Side-chain edits in a nanobody against a hemerythrin-like protein

The site on the target, a hemerythrin-like domain-containing protein from Desulfuromonadia, posed a problem of mixed chemistry. Its largely helical surface set nonpolar side chains among acidic and basic ones, so a binder had to cover hydrophobic patches while accommodating the charges beside them. All structures and binding effects described here were computed, and none was measured.

Target sequence: MSIFEWDDSFALNIPDIDEQHQRLISMISDLEAAVREGTGGLIISYVLQELIRYIAIHFEDEERLMLTHGFPGLGGHRQEHDFFVSRVKHIKENFRDGDIMSKETLDFLKEWISCHIKGTDQIYAAFIKAENR

Starting nanobody sequence: QVQLQESGGGLVQPGGSLRLSCAASGRISRVSLSSWFRQAPGKEREFVAVAFRNTGLRFYADSVQGRFTVSRDDAKNTVYLQMNSLKPEDTAVYYCAIVALDESGDLPRYWGQGTQVTVSA

Here is the predicted structure of the unmutated complex.
Amino acid sequence: MSIFEWDDSFALNIPDIDEQHQRLISMISDLEAAVREGTGGLIISYVLQELIRYIAIHFEDEERLMLTHGFPGLGGHRQEHDFFVSRVKHIKENFRDGDIMSKETLDFLKEWISCHIKGTDQIYAAFIKAENR
Amino acid sequence: QVQLQESGGGLVQPGGSLRLSCAASGRISRVSLSSWFRQAPGKEREFVAVAFRNTGLRFYADSVQGRFTVSRDDAKNTVYLQMNSLKPEDTAVYYCAIVALDESGDLPRYWGQGTQVTVSA
Repeated sequence: MSIFEWDDSFALNIPDIDEQHQRLISMISDLEAAVREGTGGLIISYVLQELIRYIAIHFEDEERLMLTHGFPGLGGHRQEHDFFVSRVKHIKENFRDGDIMSKETLDFLKEWISCHIKGTDQIYAAFIKAENR
Repeated sequence: QVQLQESGGGLVQPGGSLRLSCAASGRISRVSLSSWFRQAPGKEREFVAVAFRNTGLRFYADSVQGRFTVSRDDAKNTVYLQMNSLKPEDTAVYYCAIVALDESGDLPRYWGQGTQVTVSA
């Protein structure tokens, strides 16, 4: 079983964004530990609520950065953000005290975050770095 | 094998304070979360507090919010529960639990054996 944690393959080399990505990865790792705790859904629900709050802040910061630099792909990037926010909110809304979070749900969160940061985010990061040469 | 040892329980008067400790020993890489539960006679075990390693987040049951504080010393693999303004309703056996990374990369859960806290006039 692999550990979900930050490594340099996630780096955009935009310090404030990299710090936010590290915290986001930490929240997913803590969510997994909460699921393994296994004493009901209360701890999981606490972590999910914090995750929803934090991704809203992080996505707003990213979109503002893209807007400030005139990144032409902002619209498509925003759609990916909206999809994830909607999905996580749906997970939380259907999650009741006493529920167990499924492996499929955890895998979705991990895989989406990895693919988004390592793929989609790299596109705007490359655009910004090309400006700053 | 990982073992947890709680300490710091005892008899205290209402309004008093106690500090519980839970030390983990054995072959663990790092503790991902530490939690406290309690069980009063004739009742089900209930959640008290949790502290996370990666985010530093801490959460508390409503019944103890503002009175109890959980903290961690990751270097010693020890978690603490500071209990202030104790009430007779806090009388219970207090258990610590951890979820920790083992040598195989899994996140098993471990339980302590419990420590008695008694709050009486």

Residues were numbered sequentially along each chain, without an antibody numbering scheme. Every edit was made to the binder, and each design was built on and compared with the best so far, called the working design.

The first design carried T55K in CDR2. The threonine had packed against target S26, M27 and D30 and hydrogen-bonded to target R23 and D30. Taken alone, this edit was predicted to make binding far weaker, and it was dropped. No reliable binding geometry emerged. Lysine probably could not reproduce the close hydrogen bonding of a short hydroxyl side chain, and it would have brought positive charge near target R23.

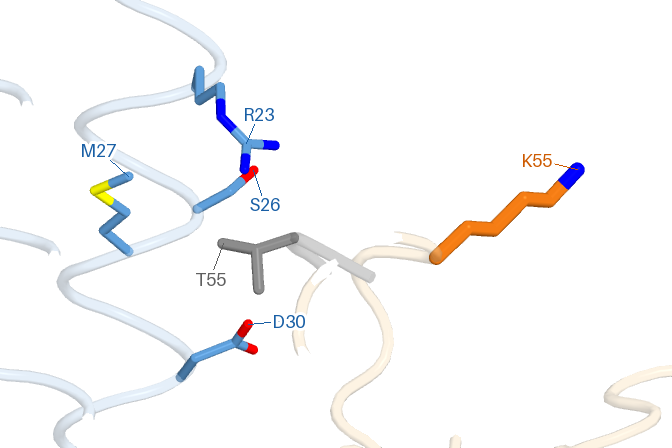
T55K overlaid on the earlier pose near target R23, S26, M27 and D30, with the old side chain gray, the new one orange and target residues blue. Throughout, dashed lines are the polar contacts of just the one model drawn; the text follows the consensus of the predictions, so the two can differ.

P108N replaced a CDR3 proline that had no persistent contact with the target. The edit rendered the modelled binder stickier, and this variant became the working design. The asparagine only grazed target R36, too little to explain the gain. Removing the proline ring may have let the loop settle more favorably.

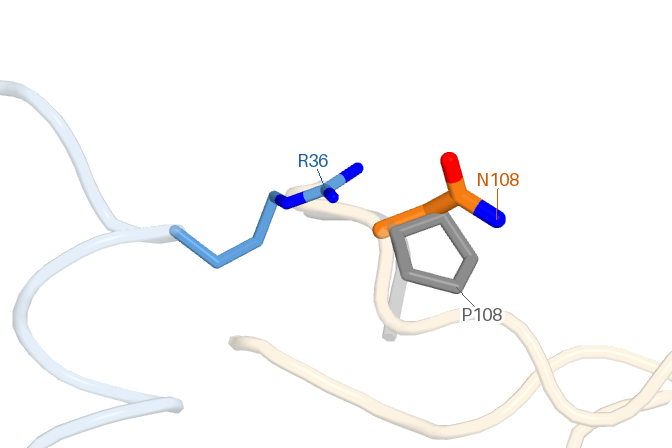
P108N beside target R36.

F52Y and R109D were made together. Binder F52, in CDR2, had packed against target D30, A34, I43 and V47, while R109, in CDR3, lay against target E37 and hydrogen-bonded to its backbone. Predicted binding after these edits was far weaker, and neither was kept. The complex could not be modelled with confidence. A hydroxyl in a mostly nonpolar patch or a carboxylate facing target E37 could each have been costly, but their effects were not separated.

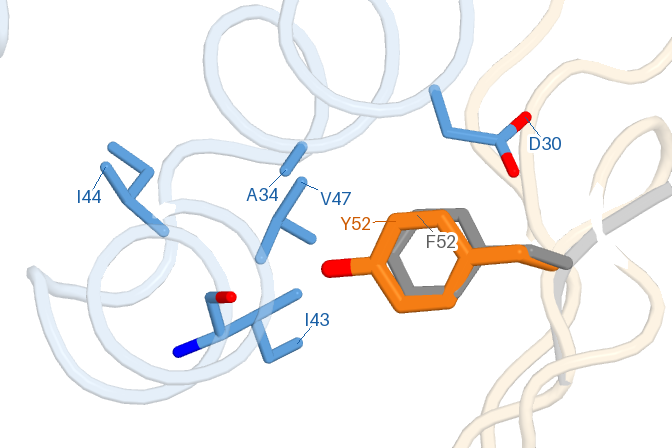
F52Y overlaid on the earlier pose, with target D30, A34, I43 and V47.

Another design combined L57F in CDR2 with L107P in CDR3. Binder L57 had rested on target E50, and L107 had packed against target E32 and R36, with a backbone hydrogen bond to the latter. The variant was computed to engage the target far less strongly than the working design and was discarded. It gave no dependable pose. Proline lacks an amide hydrogen and restricts the backbone, while phenylalanine adds bulk, so either might have been responsible.

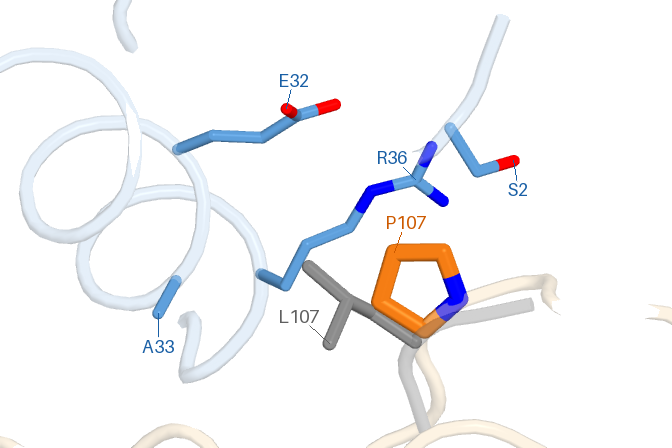
L107P near target E32, A33 and R36.

N54R altered a CDR2 asparagine that had touched target S26 and hydrogen-bonded to target D30 through both backbone and side chain. With this edit, the binder was expected to bind less avidly, so the asparagine stayed. The arginine reached toward target E5 and S29 and gave up the bonds to D30. Binder T55 also lost its backbone bond to target D30, and binder F59 left target E50. The longer side chain apparently disturbed a compact polar network.

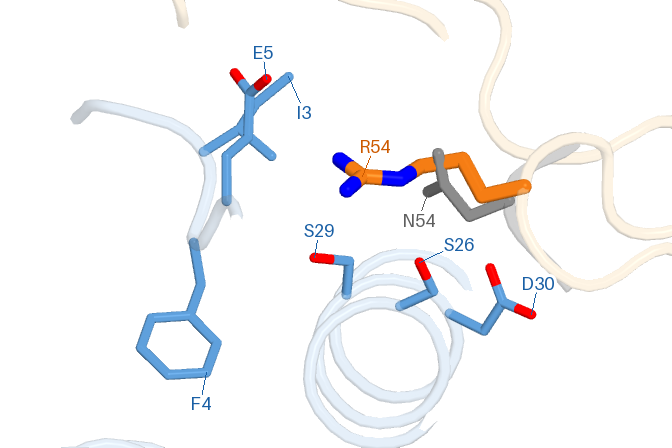
N54R with target E5, S26, S29 and D30.

D106V changed a CDR3 aspartate that made no lasting contact with the target. The variant was predicted to bind about as tightly as the working design and was not adopted. Valine likewise found no partner, suggesting that this charge mattered little to the interface.

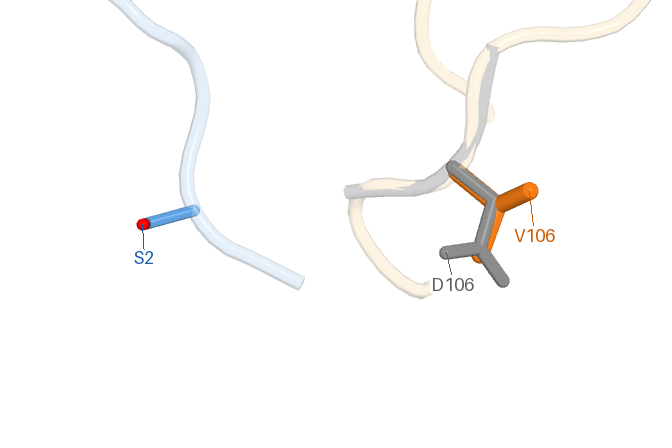
D106V near target S2.

L33Y in CDR1 was paired with L107I in CDR3. Binder L33 had packed against target A33 and E37, and L107 still held target E32 and R36. The pair left the modelled binder roughly as sticky as before and was not carried forward. The tyrosine covered target A33 and A34 and hydrogen-bonded to E37, while the isoleucine lay against target A33, R36 and E37. Binder Y60 and G105 gained backbone bonds to target Y46 and R36, respectively, but binder F37 lost its packing on target E37 and T39. Gains and losses appeared to cancel.

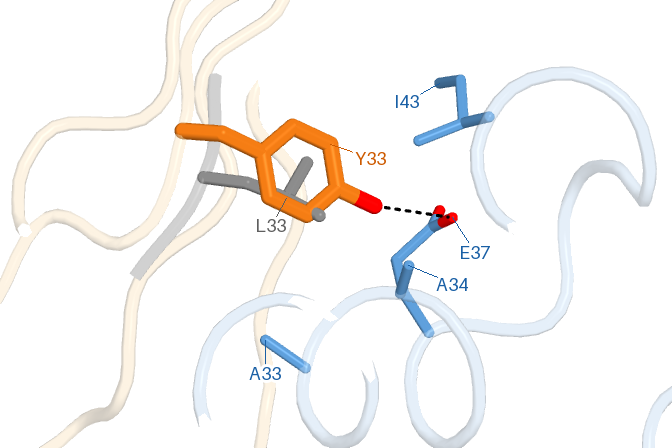
L33Y with target A33, A34, E37 and I43.

V31T placed a hydroxyl at a CDR1 position that had no regular contact with the target. Computed binding after the edit was weaker, and valine was retained. The threonine made no stable contact either, although binder F59 lost its packing on target E50. The local contacts did not explain the result, and an indirect effect on loop shape was possible.

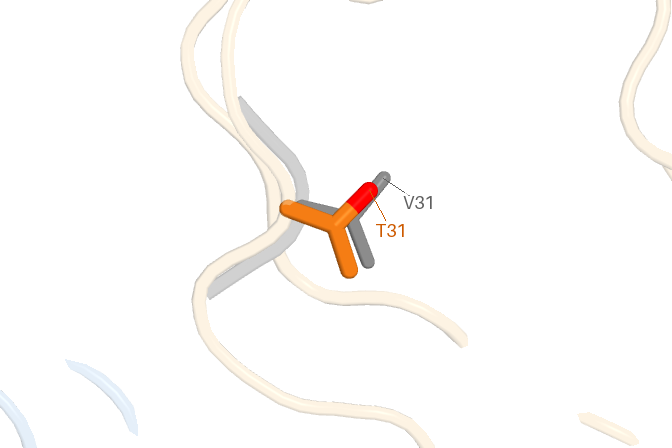
V31T, with no target residue close enough to be drawn.

S32Y in CDR1 was combined with R109S in CDR3. Binder S32 had only brushed target D30 and A33, whereas R109 had packed against target E37 and bonded to its backbone. This variant was predicted to engage the target more strongly and became the working design. The tyrosine packed against target I3 and hydrogen-bonded to E5, and binder L107 also reached target I3. The serine kept only marginal contact with target R36 and E37, and binder L33, F52 and N54 each lost some packing. The new hold on the target's N-terminal loop plausibly outweighed these losses, although neither edit was tested alone.

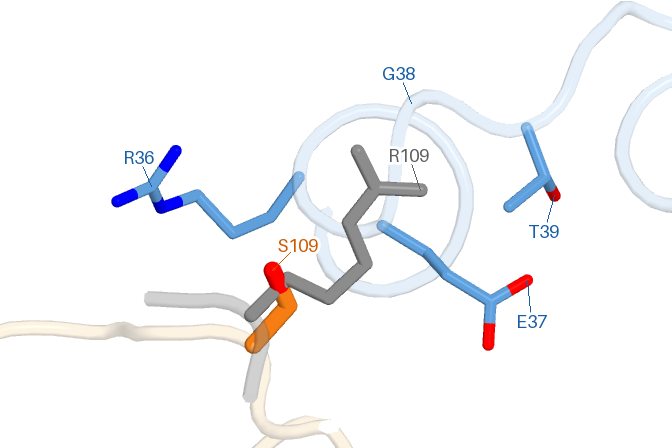
R109S with target R36, E37, G38 and T39.

V99I lengthened a CDR3 valine that had nestled against target A33, R36 and E37. With this edit, the binder was expected to bind far less avidly, and it was set aside. The isoleucine kept target R36 and E37 but lost A33, and a hydrogen bond that binder N108 had by then formed with target R36 disappeared. So large a penalty for one added carbon suggested a closely fitted space.

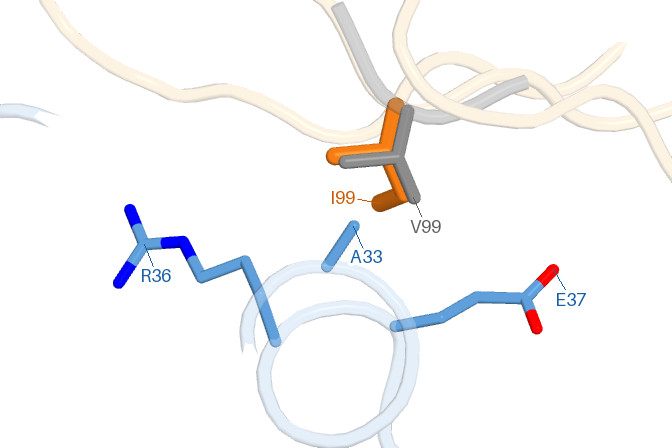
V99I against target A33, R36 and E37.

V50W replaced a CDR2 valine that had packed against target I43. On its own, the edit gave far looser predicted binding and was not kept. The binder shifted, placing the tryptophan against target G76, T120 and I123. Framework F47 of the binder lost target I43 and Y46, and binder N108 lost its bond to target R36. The indole was probably too large for the original hydrophobic contact.

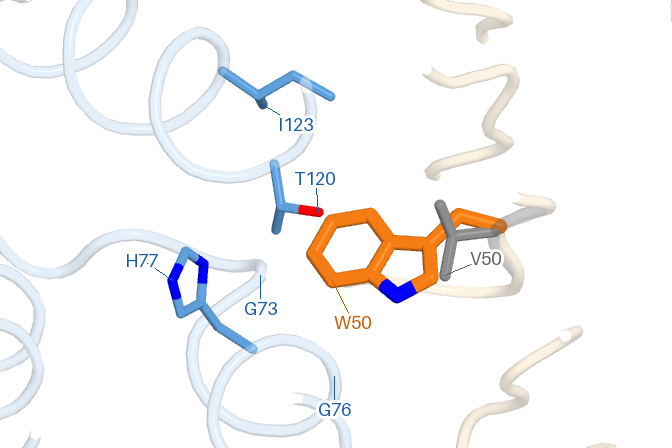
V50W with target G76, T120 and I123, showing the old binder overlaid on the new pose.

V99D and D106W were introduced together in CDR3. Binder V99 had sat against target A33, R36 and E37, and D106 had lightly touched target M1. The edits rendered the binder far less sticky in the prediction, and both were dropped. No trustworthy pose was obtained. Enclosing a carboxylate next to target E37 was a plausible cause, though a contribution from the tryptophan could not be excluded.

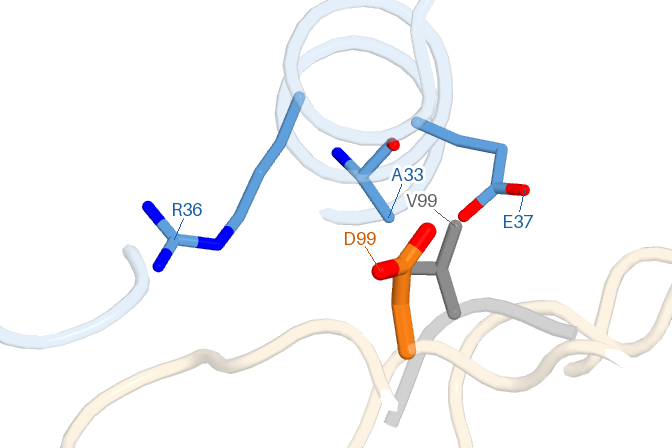
V99D with target A33, R36 and E37.

G105A added a methyl group to a CDR3 residue that had just skimmed target M1. Modelled binding after the edit was about the same, and the working design kept glycine. The alanine had no consistent target contact, as would fit a position at the fringe of the interface.

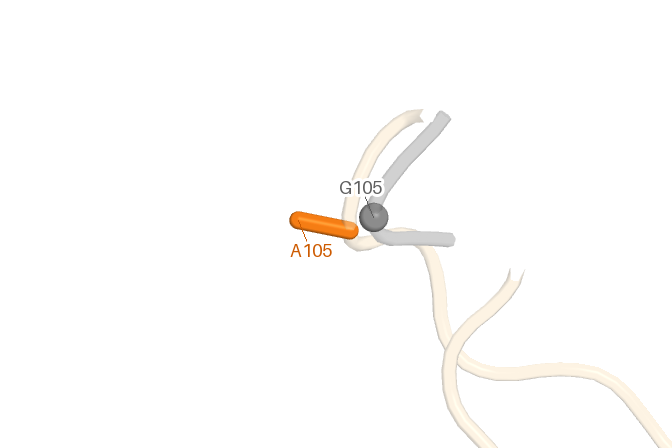
G105A, with no target residue near enough to be drawn.

V99R put a long, basic side chain in place of the valine that contacted target A33, R36 and E37. The variant was computed to engage the target far less strongly and was not adopted. The arginine hydrogen-bonded to the backbone of target A33 but lay close to the like charge of target R36. Binder Y32 lost its bond to target E5, and binder L107 lost its packing on target I3 and its backbone bond to R36. Repulsion probably compounded the poor fit, since every replacement here pointed to a need for a small, nonpolar residue.

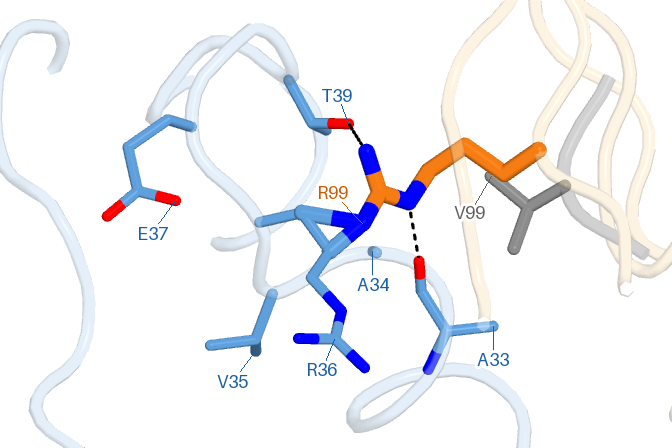
V99R with target A33, R36 and E37.

L57Y changed the CDR2 leucine that rested on target E50. With this edit, the binder was predicted to bind far less avidly, and leucine was kept. The tyrosine still touched target E50, added packing on M27 and hydrogen-bonded to R23, so the contacts did not account for the loss. Together with the earlier design containing L57F, the result hinted that an aromatic ring fitted poorly here.

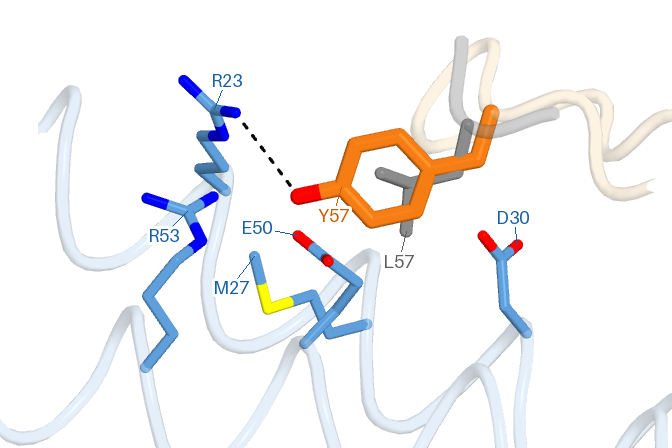
L57Y with target R23, M27 and E50.

The best design overall carried S32Y, P108N and R109S. Its interface was modelled with confidence, and it was predicted to bind far more strongly than the starting nanobody.

Final sequence: QVQLQESGGGLVQPGGSLRLSCAASGRISRVYLSSWFRQAPGKEREFVAVAFRNTGLRFYADSVQGRFTVSRDDAKNTVYLQMNSLKPEDTAVYYCAIVALDESGDLNSYWGQGTQVTVSA

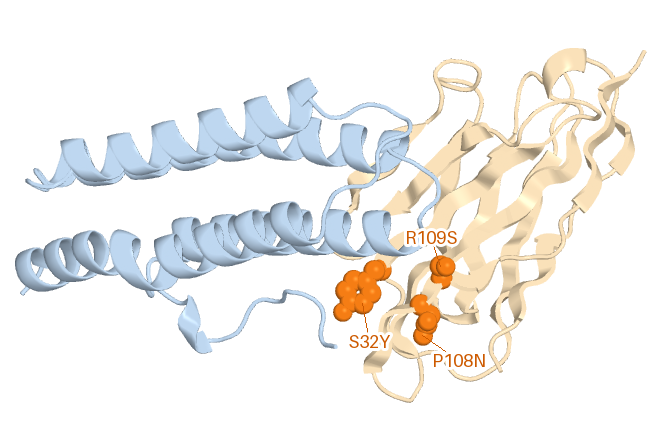
The final complex, with the target pale blue, the binder pale orange and side chains that differ from the start shown as orange spheres.

The predictions favored a hydrophobic center in which binder F47, V50, F52 and F59 covered target L42, I43, Y46 and V47, flanked by binder F37 and W111 on target T39. Around target D30 they favored short polar side chains at binder positions 54 and 55. Near target R36 they favored valine at 99 and asparagine at 108, alongside leucine at 107. Tyrosine at binder position 32, tested only with serine at 109, joined binder R30 in holding the target loop containing I3 and E5.

Binder positions 105 and 106 tolerated modest edits without predicted benefit. The edits to avoid were added bulk at binder positions 50, 57 and 99, charge at 99, long basic side chains at 54 and 55, and threonine at 31. Across this site, the predictions favored preserving the close fit of the center and extending contact at its edge.